# Shaping a minibinder for mRNA-decapping enzyme subunit 1

The target is mRNA-decapping enzyme subunit 1 from Schizosaccharomyces pombe. Its site consists of a helical stretch near the N-terminus and neighbouring loops.

Target sequence: MEDENILRNAVNLQVLKFHYPEIESIIDIASHVAVYQFDVGSQKWLKTSIEGTFFLVKDQRARVGYVILNRNSPENLYLFINHPSNVHLVDRYLIHRTENQHVVGLWMFDPNDMSRIFNIVKESLLR

Starting binder, 65 residues in three helices: MTDEELEKALKVMSLEELEAIASYLEDQYRYNPDKYSPEEKRKYRRFVRLLRRAIRAKRAERRRQ

The two are predicted to dock like this:
């Protein structure tokens, strides 16, 4: 069971490295995530075209980030999380305030993934 | 990762997981194959070849059940 997860992560890491060879390891996975962006003008969450498997990753410089391998089009999403204060749990969203001050809402289809990923992100950034 | 190590890892994955990866990679490559260097194309073709072999083996196993 744990051995199978190690092998599964090795395959997933190869897939990620086709796009992002600098990624060194997978910290955690959420099987299905839809990406929303908060629109300040309308005060509403707007669904983006990005939806797919979510990978919490660390690169060769030990930077923490996440990749979503988009099921709907060739544009994947890869963003860095630079500080634990940049992520929050609000309603059904794992919220990420980016360096450009955009507000990304990660809607995880399994709500258990939301709390688990949030906690692991906080732990990974405390180092 | 050697071909042998990759083949071992692919065997632990379900047919559904393998098919999802194959569909994703094929769609990504077909969108813009010109973005890939010759080295990247060789790595892609190697990985997909092993992936398709694993899928065929899983389909054969399922048919015997």
């Amino acid at each position: 069971m744990e051995d199978e997860n190690i092998l599964r992560n090795a395959v997933n890491l190869q897939v990620l490295k086709f796009h992002y060879p600098e990624i060194e390891s997978i910290i955690d996975i959420a099987s299905h995530v839809a990406v929303y962006q908060f629109d300040v003008g309308s005060q509403k969450w707007l669904k983006t075209s990005i939806e797919g498997t979510f990978f919490l990753v660390k690169d060769q410089r030990a930077r923490v980030g996440y990749v979503i391998l988009n099921r709907n089009s060739p544009e994947n999403l890869y963003l860095f999380i630079n500080h634990p204060s940049n992520v929050h749990l609000v309603d059904r969203y794992l919220i990420h305030r980016t360096e450009n001050q955009h507000v990304v809402g990660l809607w995880m289809f399994d709500p258990n993934d939301m709390s688990r990923i949030f906690n692991i992100v906080k732990e990974s950034l405390l180092r | 990762m050697t071909d042998e190590e990759l083949e071992k890892a692919l065997k632990v994955m379900s047919l559904e997981e393998l098919e999802a990866i194959a569909s994703y990679l094929e769609d990504q490559y077909r969108y813009n194959p010109d973005k890939y260097s010759p080295e990247e194309k060789r790595k892609y073709r190697r990985f997909v070849r092993l992936l398709r072999r694993a899928i065929r083996a899983k389909r054969a196993e399922r048919r015997r059940q």

All structures and binding changes here are a computer model's predictions, not measurements. Each variant is built on the baseline, the best design so far, and compared with it. Substitutions are always in the binder.

## Along the target's helix and loops

Problem: Binder Y24 hydrogen-bonds to target H19 and N76, Q28 rests on target H19 and P74, and Y44 grazes target F18. What does Y24D/Q28K/Y44F do?

Solution: It ranks slightly higher and becomes the baseline. D24 keeps the bond to target H19, K28 bonds to target N76 and the N70 backbone, and F44 settles against target F18. Together these may outweigh losing the ring at position 24.

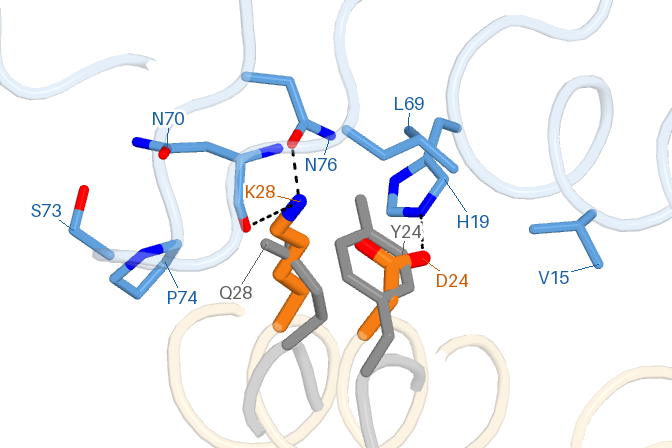
Q28K and Y24D near target H19, N70 and N76, with old side chains gray, new ones orange and target residues blue. Throughout, dashed lines are the polar contacts of just the one model drawn; only those that persist from model to model count as bonds in the text.

Problem: Binder L6 brushes target V11, while M13 lies against target R8 and V11. Does L6M/M13F help?

Solution: Predicted binding is slightly stronger, and both substitutions stay. M6 reaches target Q14, and F13 keeps methionine's partners, perhaps covering them more fully.

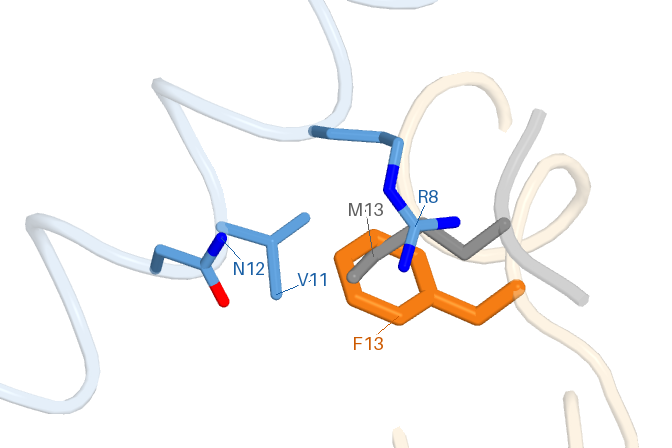
M13F beside target R8 and V11.

Problem: Binder I21 skims target V11 and V15, and D27 touches target P74. How does I21Q/D27M fare?

Solution: It ranks far lower. M27 adds target S73, but binder L25 and F44 lose target F18. Polar glutamine may be a poor neighbour for the target's valines.

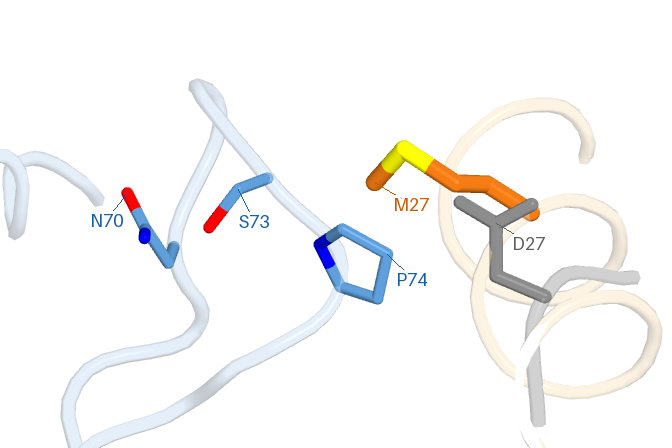
D27M beside target S73 and P74.

Problem: Binder F13 covers target R8 and V11, and F47 covers target Q14, V15 and F18. What if F13Y/F47Y gives each a hydroxyl?

Solution: Predicted affinity is far lower, and the binder cannot be placed reliably. Burying a hydroxyl may be costly, but there are no dependable contacts to check.

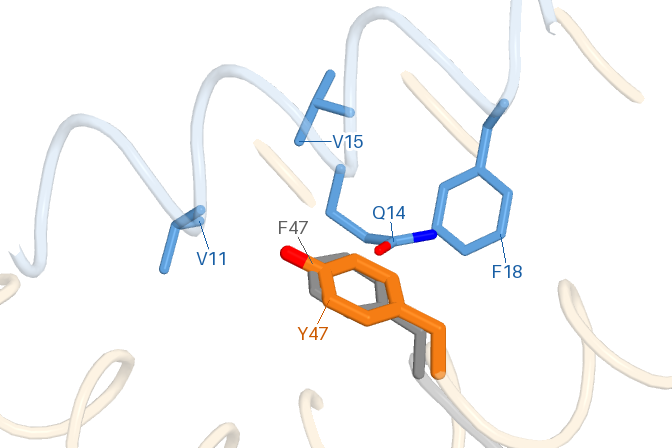
F47Y with target Q14, V15 and F18.

Problem: Binder A9 sits on target L7, and F47 still meets target Q14, V15 and F18. What comes of A9W/F47W?

Solution: The pair is expected to hurt greatly. No trustworthy binding arrangement emerges, possibly because one or both tryptophans are too bulky.

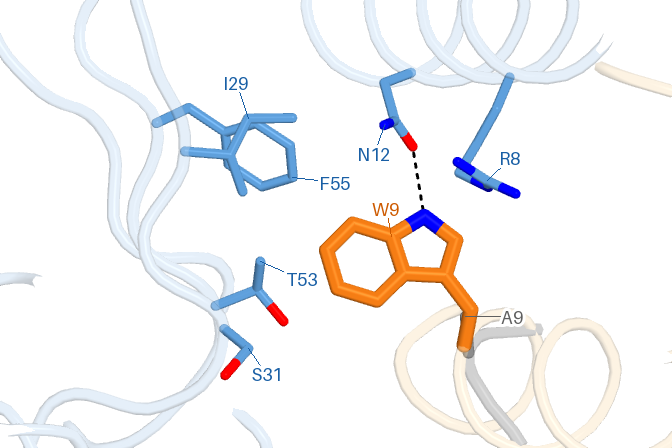
A9W with target R8, I29 and F55, the old binder overlaid on the new pose.

## Around target F18, H19 and P74

Problem: Binder D27 contacts target P74, K28 is now modelled against target F18 and H19, and F47 lies on the target helix. Where does D27E/K28R/F47L rank?

Solution: Far lower. R28 hydrogen-bonds to target N70, P74 and N76, but E27 and L47 hardly reach the target, and D24 loses its bond to target H19. The new bonds apparently cannot offset these losses.

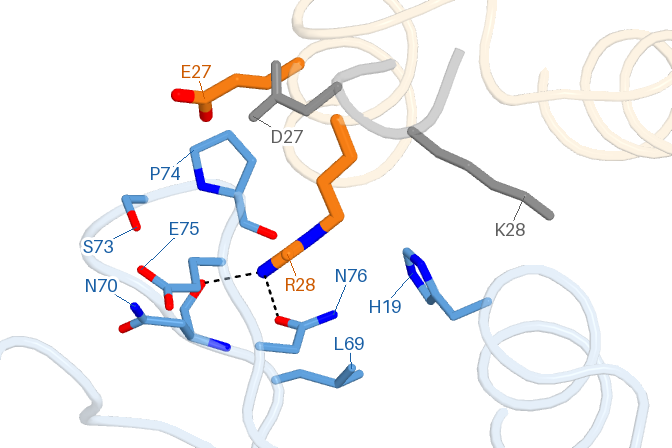
K28R and D27E near target H19, P74 and N76.

Problem: Binder E40 lightly touches target P21, and R64 has no lasting partner. Does E40Q/R64A matter?

Solution: Predicted affinity is higher, making this the baseline. Q40 bonds to the target F18 backbone and rests on P21, while binder Y29 and Y36 join the interface. An amide can donate a hydrogen bond where a carboxylate cannot, a plausible explanation, though R64A may contribute.

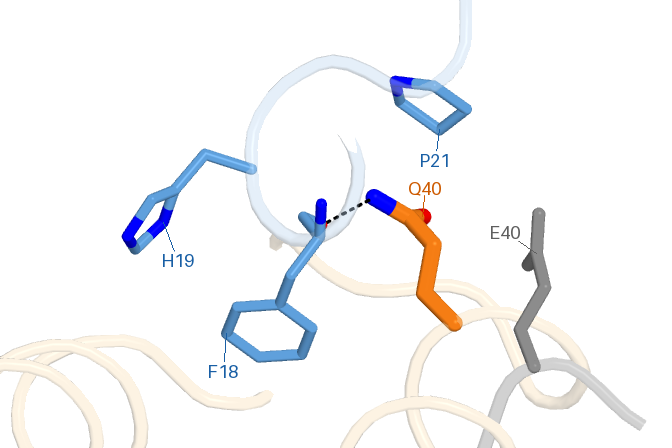
E40Q beside target F18, H19 and P21.

Problem: In this baseline, binder K28 bonds to target N70 and N76, and Y36 to target H19. What follows from K28M/Y36M?

Solution: Predicted binding is about the same, so the baseline stands. M28 leans on target F18 and H19, M36 disengages, and D24 regains its bond to target H19. Gains and losses seem to cancel.

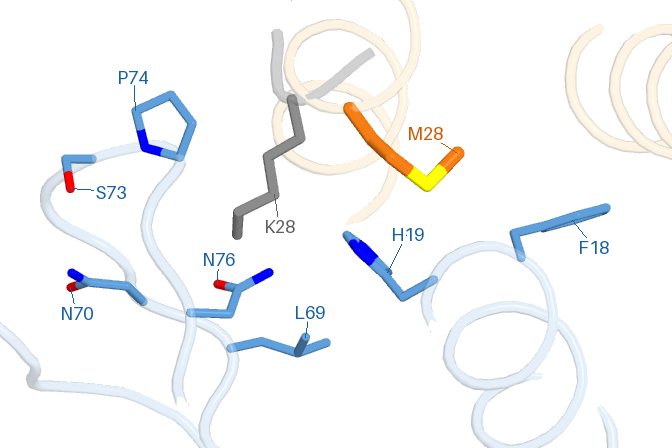
K28M among target F18, H19 and N76.

## The two ends of the target helix

Problem: Binder V12 nestles against target E4 and L7, and K35 bonds to the target H19 backbone. What is the effect of V12A/K35Y?

Solution: Predicted binding is weaker. Y35 keeps the backbone bond, but A12 loses target L7 and binder Y29 loses target F18. Reduced nonpolar contact is a likely cause.

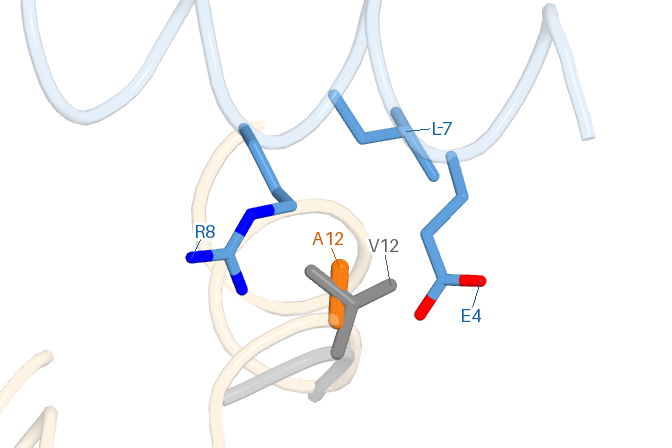
V12A beside target E4, L7 and R8.

Problem: Binder A9 touches target L7, while K28 spans target H19, N70, P74 and N76. How do the rings of A9F/K28W fare?

Solution: The variant ranks far lower. F9 adds target A10, but W28 retains only target H19, and binder M1 and M6 lose contacts with the target helix. Either ring may disturb the fit.

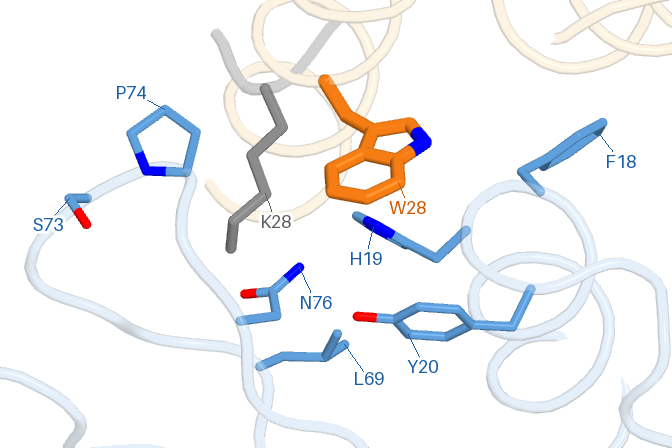
K28W near target H19, P74 and N76.

Problem: Binder L25 lies on target V15 and F18, and Y36 on target F18 and H19. What about L25Y/Y36V?

Solution: Predicted affinity is much lower. Y25 keeps leucine's partners, V36 loses touch, and binder K28 leaves target H19. Since losing Y36 is tolerated in K28M/Y36M, crowding by Y25 is a reasonable but unproven suspect.

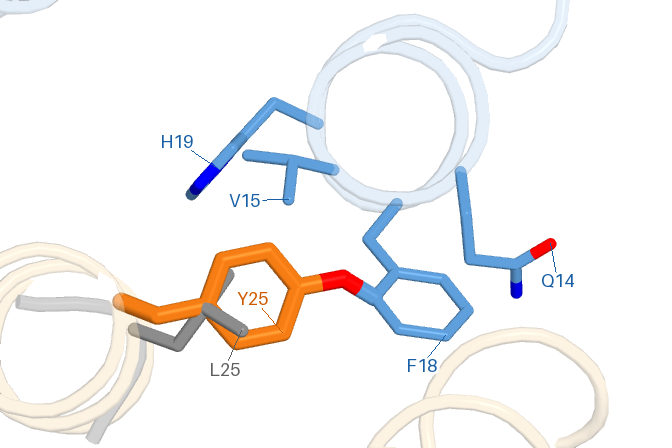
L25Y beside target V15 and F18.

Problem: Neither A22 nor K43 of the binder consistently touches the target. Does A22L/K43H change anything?

Solution: The ranking is essentially unchanged, and neither substitution is kept. H43 engages target Q14 and F18, but binder M6, L25 and Y36 each give up some contact, perhaps offsetting that gain.

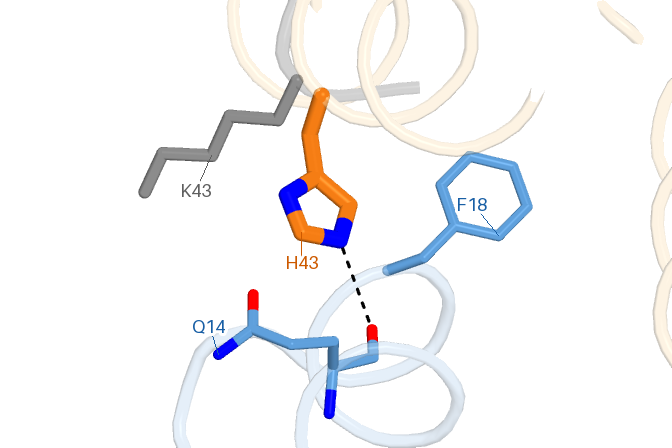
K43H beside target Q14 and F18.

Problem: Binder V12 contacts target E4 and L7, and D24 now just grazes target N70. What happens with V12Y/D24Q?

Solution: Predicted binding is far weaker. Y12 spreads onto target R8, and Q24 bonds to target N70, S73 and N76. However, the binder shifts and its M1 and M6 lose contacts, suggesting that local gains cost the wider fit.

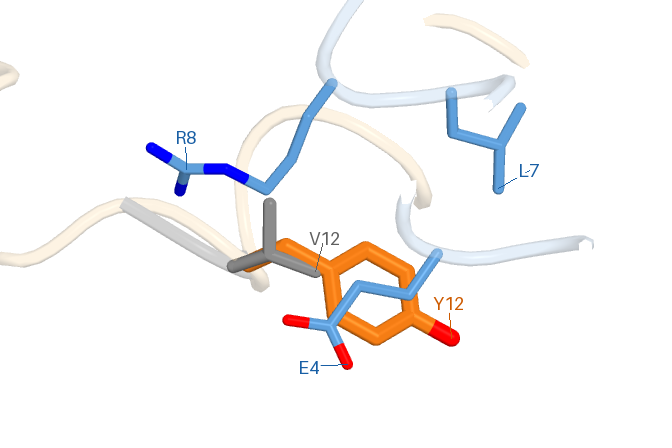
V12Y with target E4, L7 and R8, the old binder overlaid on the new pose.

## The helix face and the adjoining loop

Problem: Binder F13 meets target R8 and V11, while F47 now rests only on target V15. How does F13L/F47L compare?

Solution: It ranks about level, leaving the baseline in place. L13 keeps the same partners, and L47 trades target V15 for Q14 and F18. Neither position appears to require a ring.

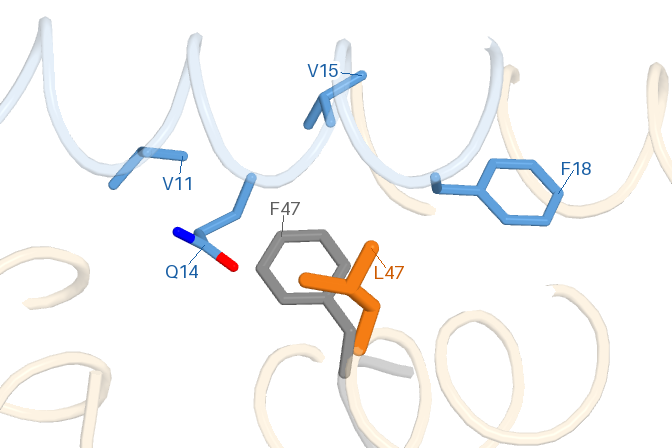
F47L near target Q14, V15 and F18.

Problem: Binder Y31 lies against target P74, and F47 against target V15. What does Y31H/F47L bring?

Solution: It is expected to help, and both substitutions are carried forward. H31 stays on target P74, L47 meets target Q14 and F18, and binder M1 and Q40 gain contacts. Similar gains accompany F13L/F47L, so contacts alone do not explain the difference.

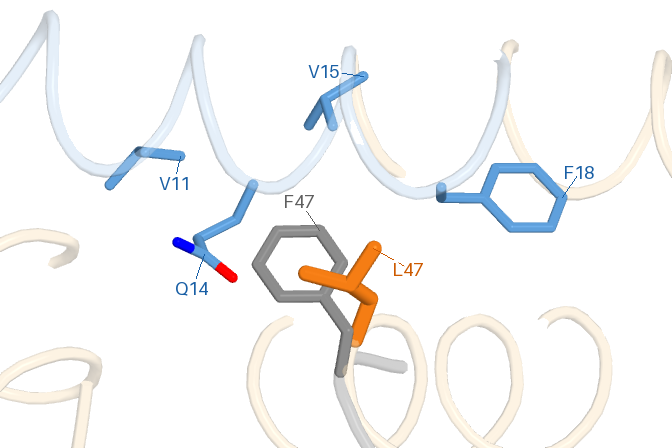
F47L with target V11, Q14, V15 and F18.

Problem: Binder F13 still covers target R8 and V11, and K28 bonds to target N70 and N76. Where does F13L/K28R land?

Solution: It ranks far lower. L13 keeps its partners and R28 adds bonds to the target backbone, but binder L25 loses target V15 and Y29 loses target F18. Both K28R variants fare poorly, hinting that arginine unsettles nearby packing.

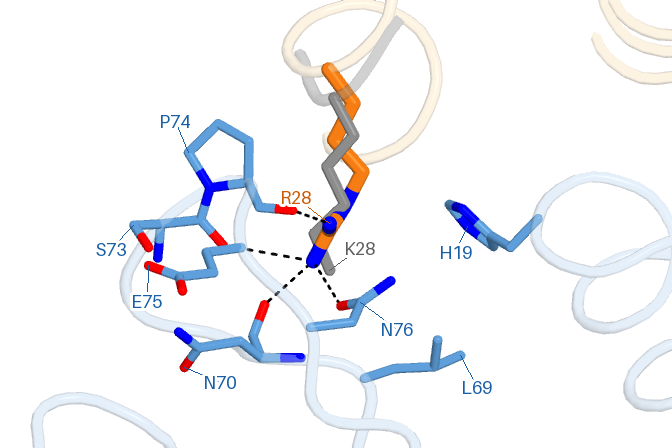
K28R among target N70, S73, P74 and N76.

## The whole interface

The best design is the Y31H/F47L variant, which also carries L6M/M13F/Y24D/Q28K/E40Q/Y44F/R64A and ranks far higher than the start.

Final sequence: MTDEEMEKALKVFSLEELEAIASDLEDKYRHNPDKYSPEQKRKFRRLVRLLRRAIRAKRAERRAQ

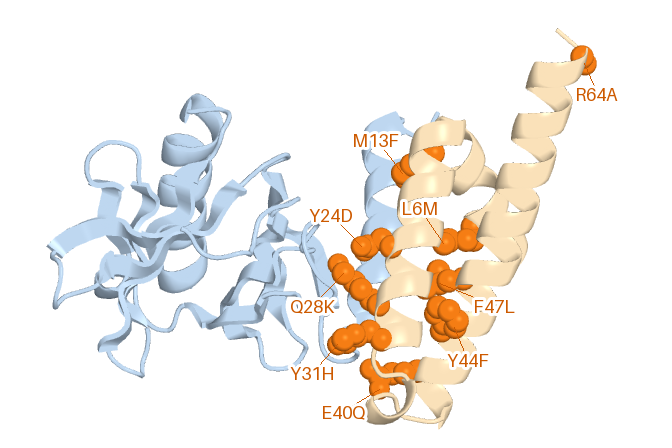
The final complex, with the target pale blue, the binder pale orange and changed side chains as orange spheres.

The predictions favor nonpolar coverage of the target helix. Binder M6, A9, L10, V12 and F13 line the stretch from target E4 to Q14, flanked by salt bridges from binder K8 to target E2 and binder E17 to target R8. Binder L25, Y29, Y36, F44 and L47 surround target F18. Leucine or phenylalanine can serve at binder positions 13 and 47.

Toward the loops, the favored binder has glutamine at 40 for the target F18 backbone, histidine at 31 against target P74, and a slender side chain at 28, where lysine bonds to the target and methionine appears tolerated.

Because substitutions come in groups, individual blame is uncertain. Still, the predictions disfavor binders with large rings at 9, alanine or tyrosine at 12, glutamine at 21, tyrosine at 13 or 25, arginine or tryptophan at 28, and tyrosine or tryptophan at 47. They tend to reward a new contact only when the rest of the binder stays seated.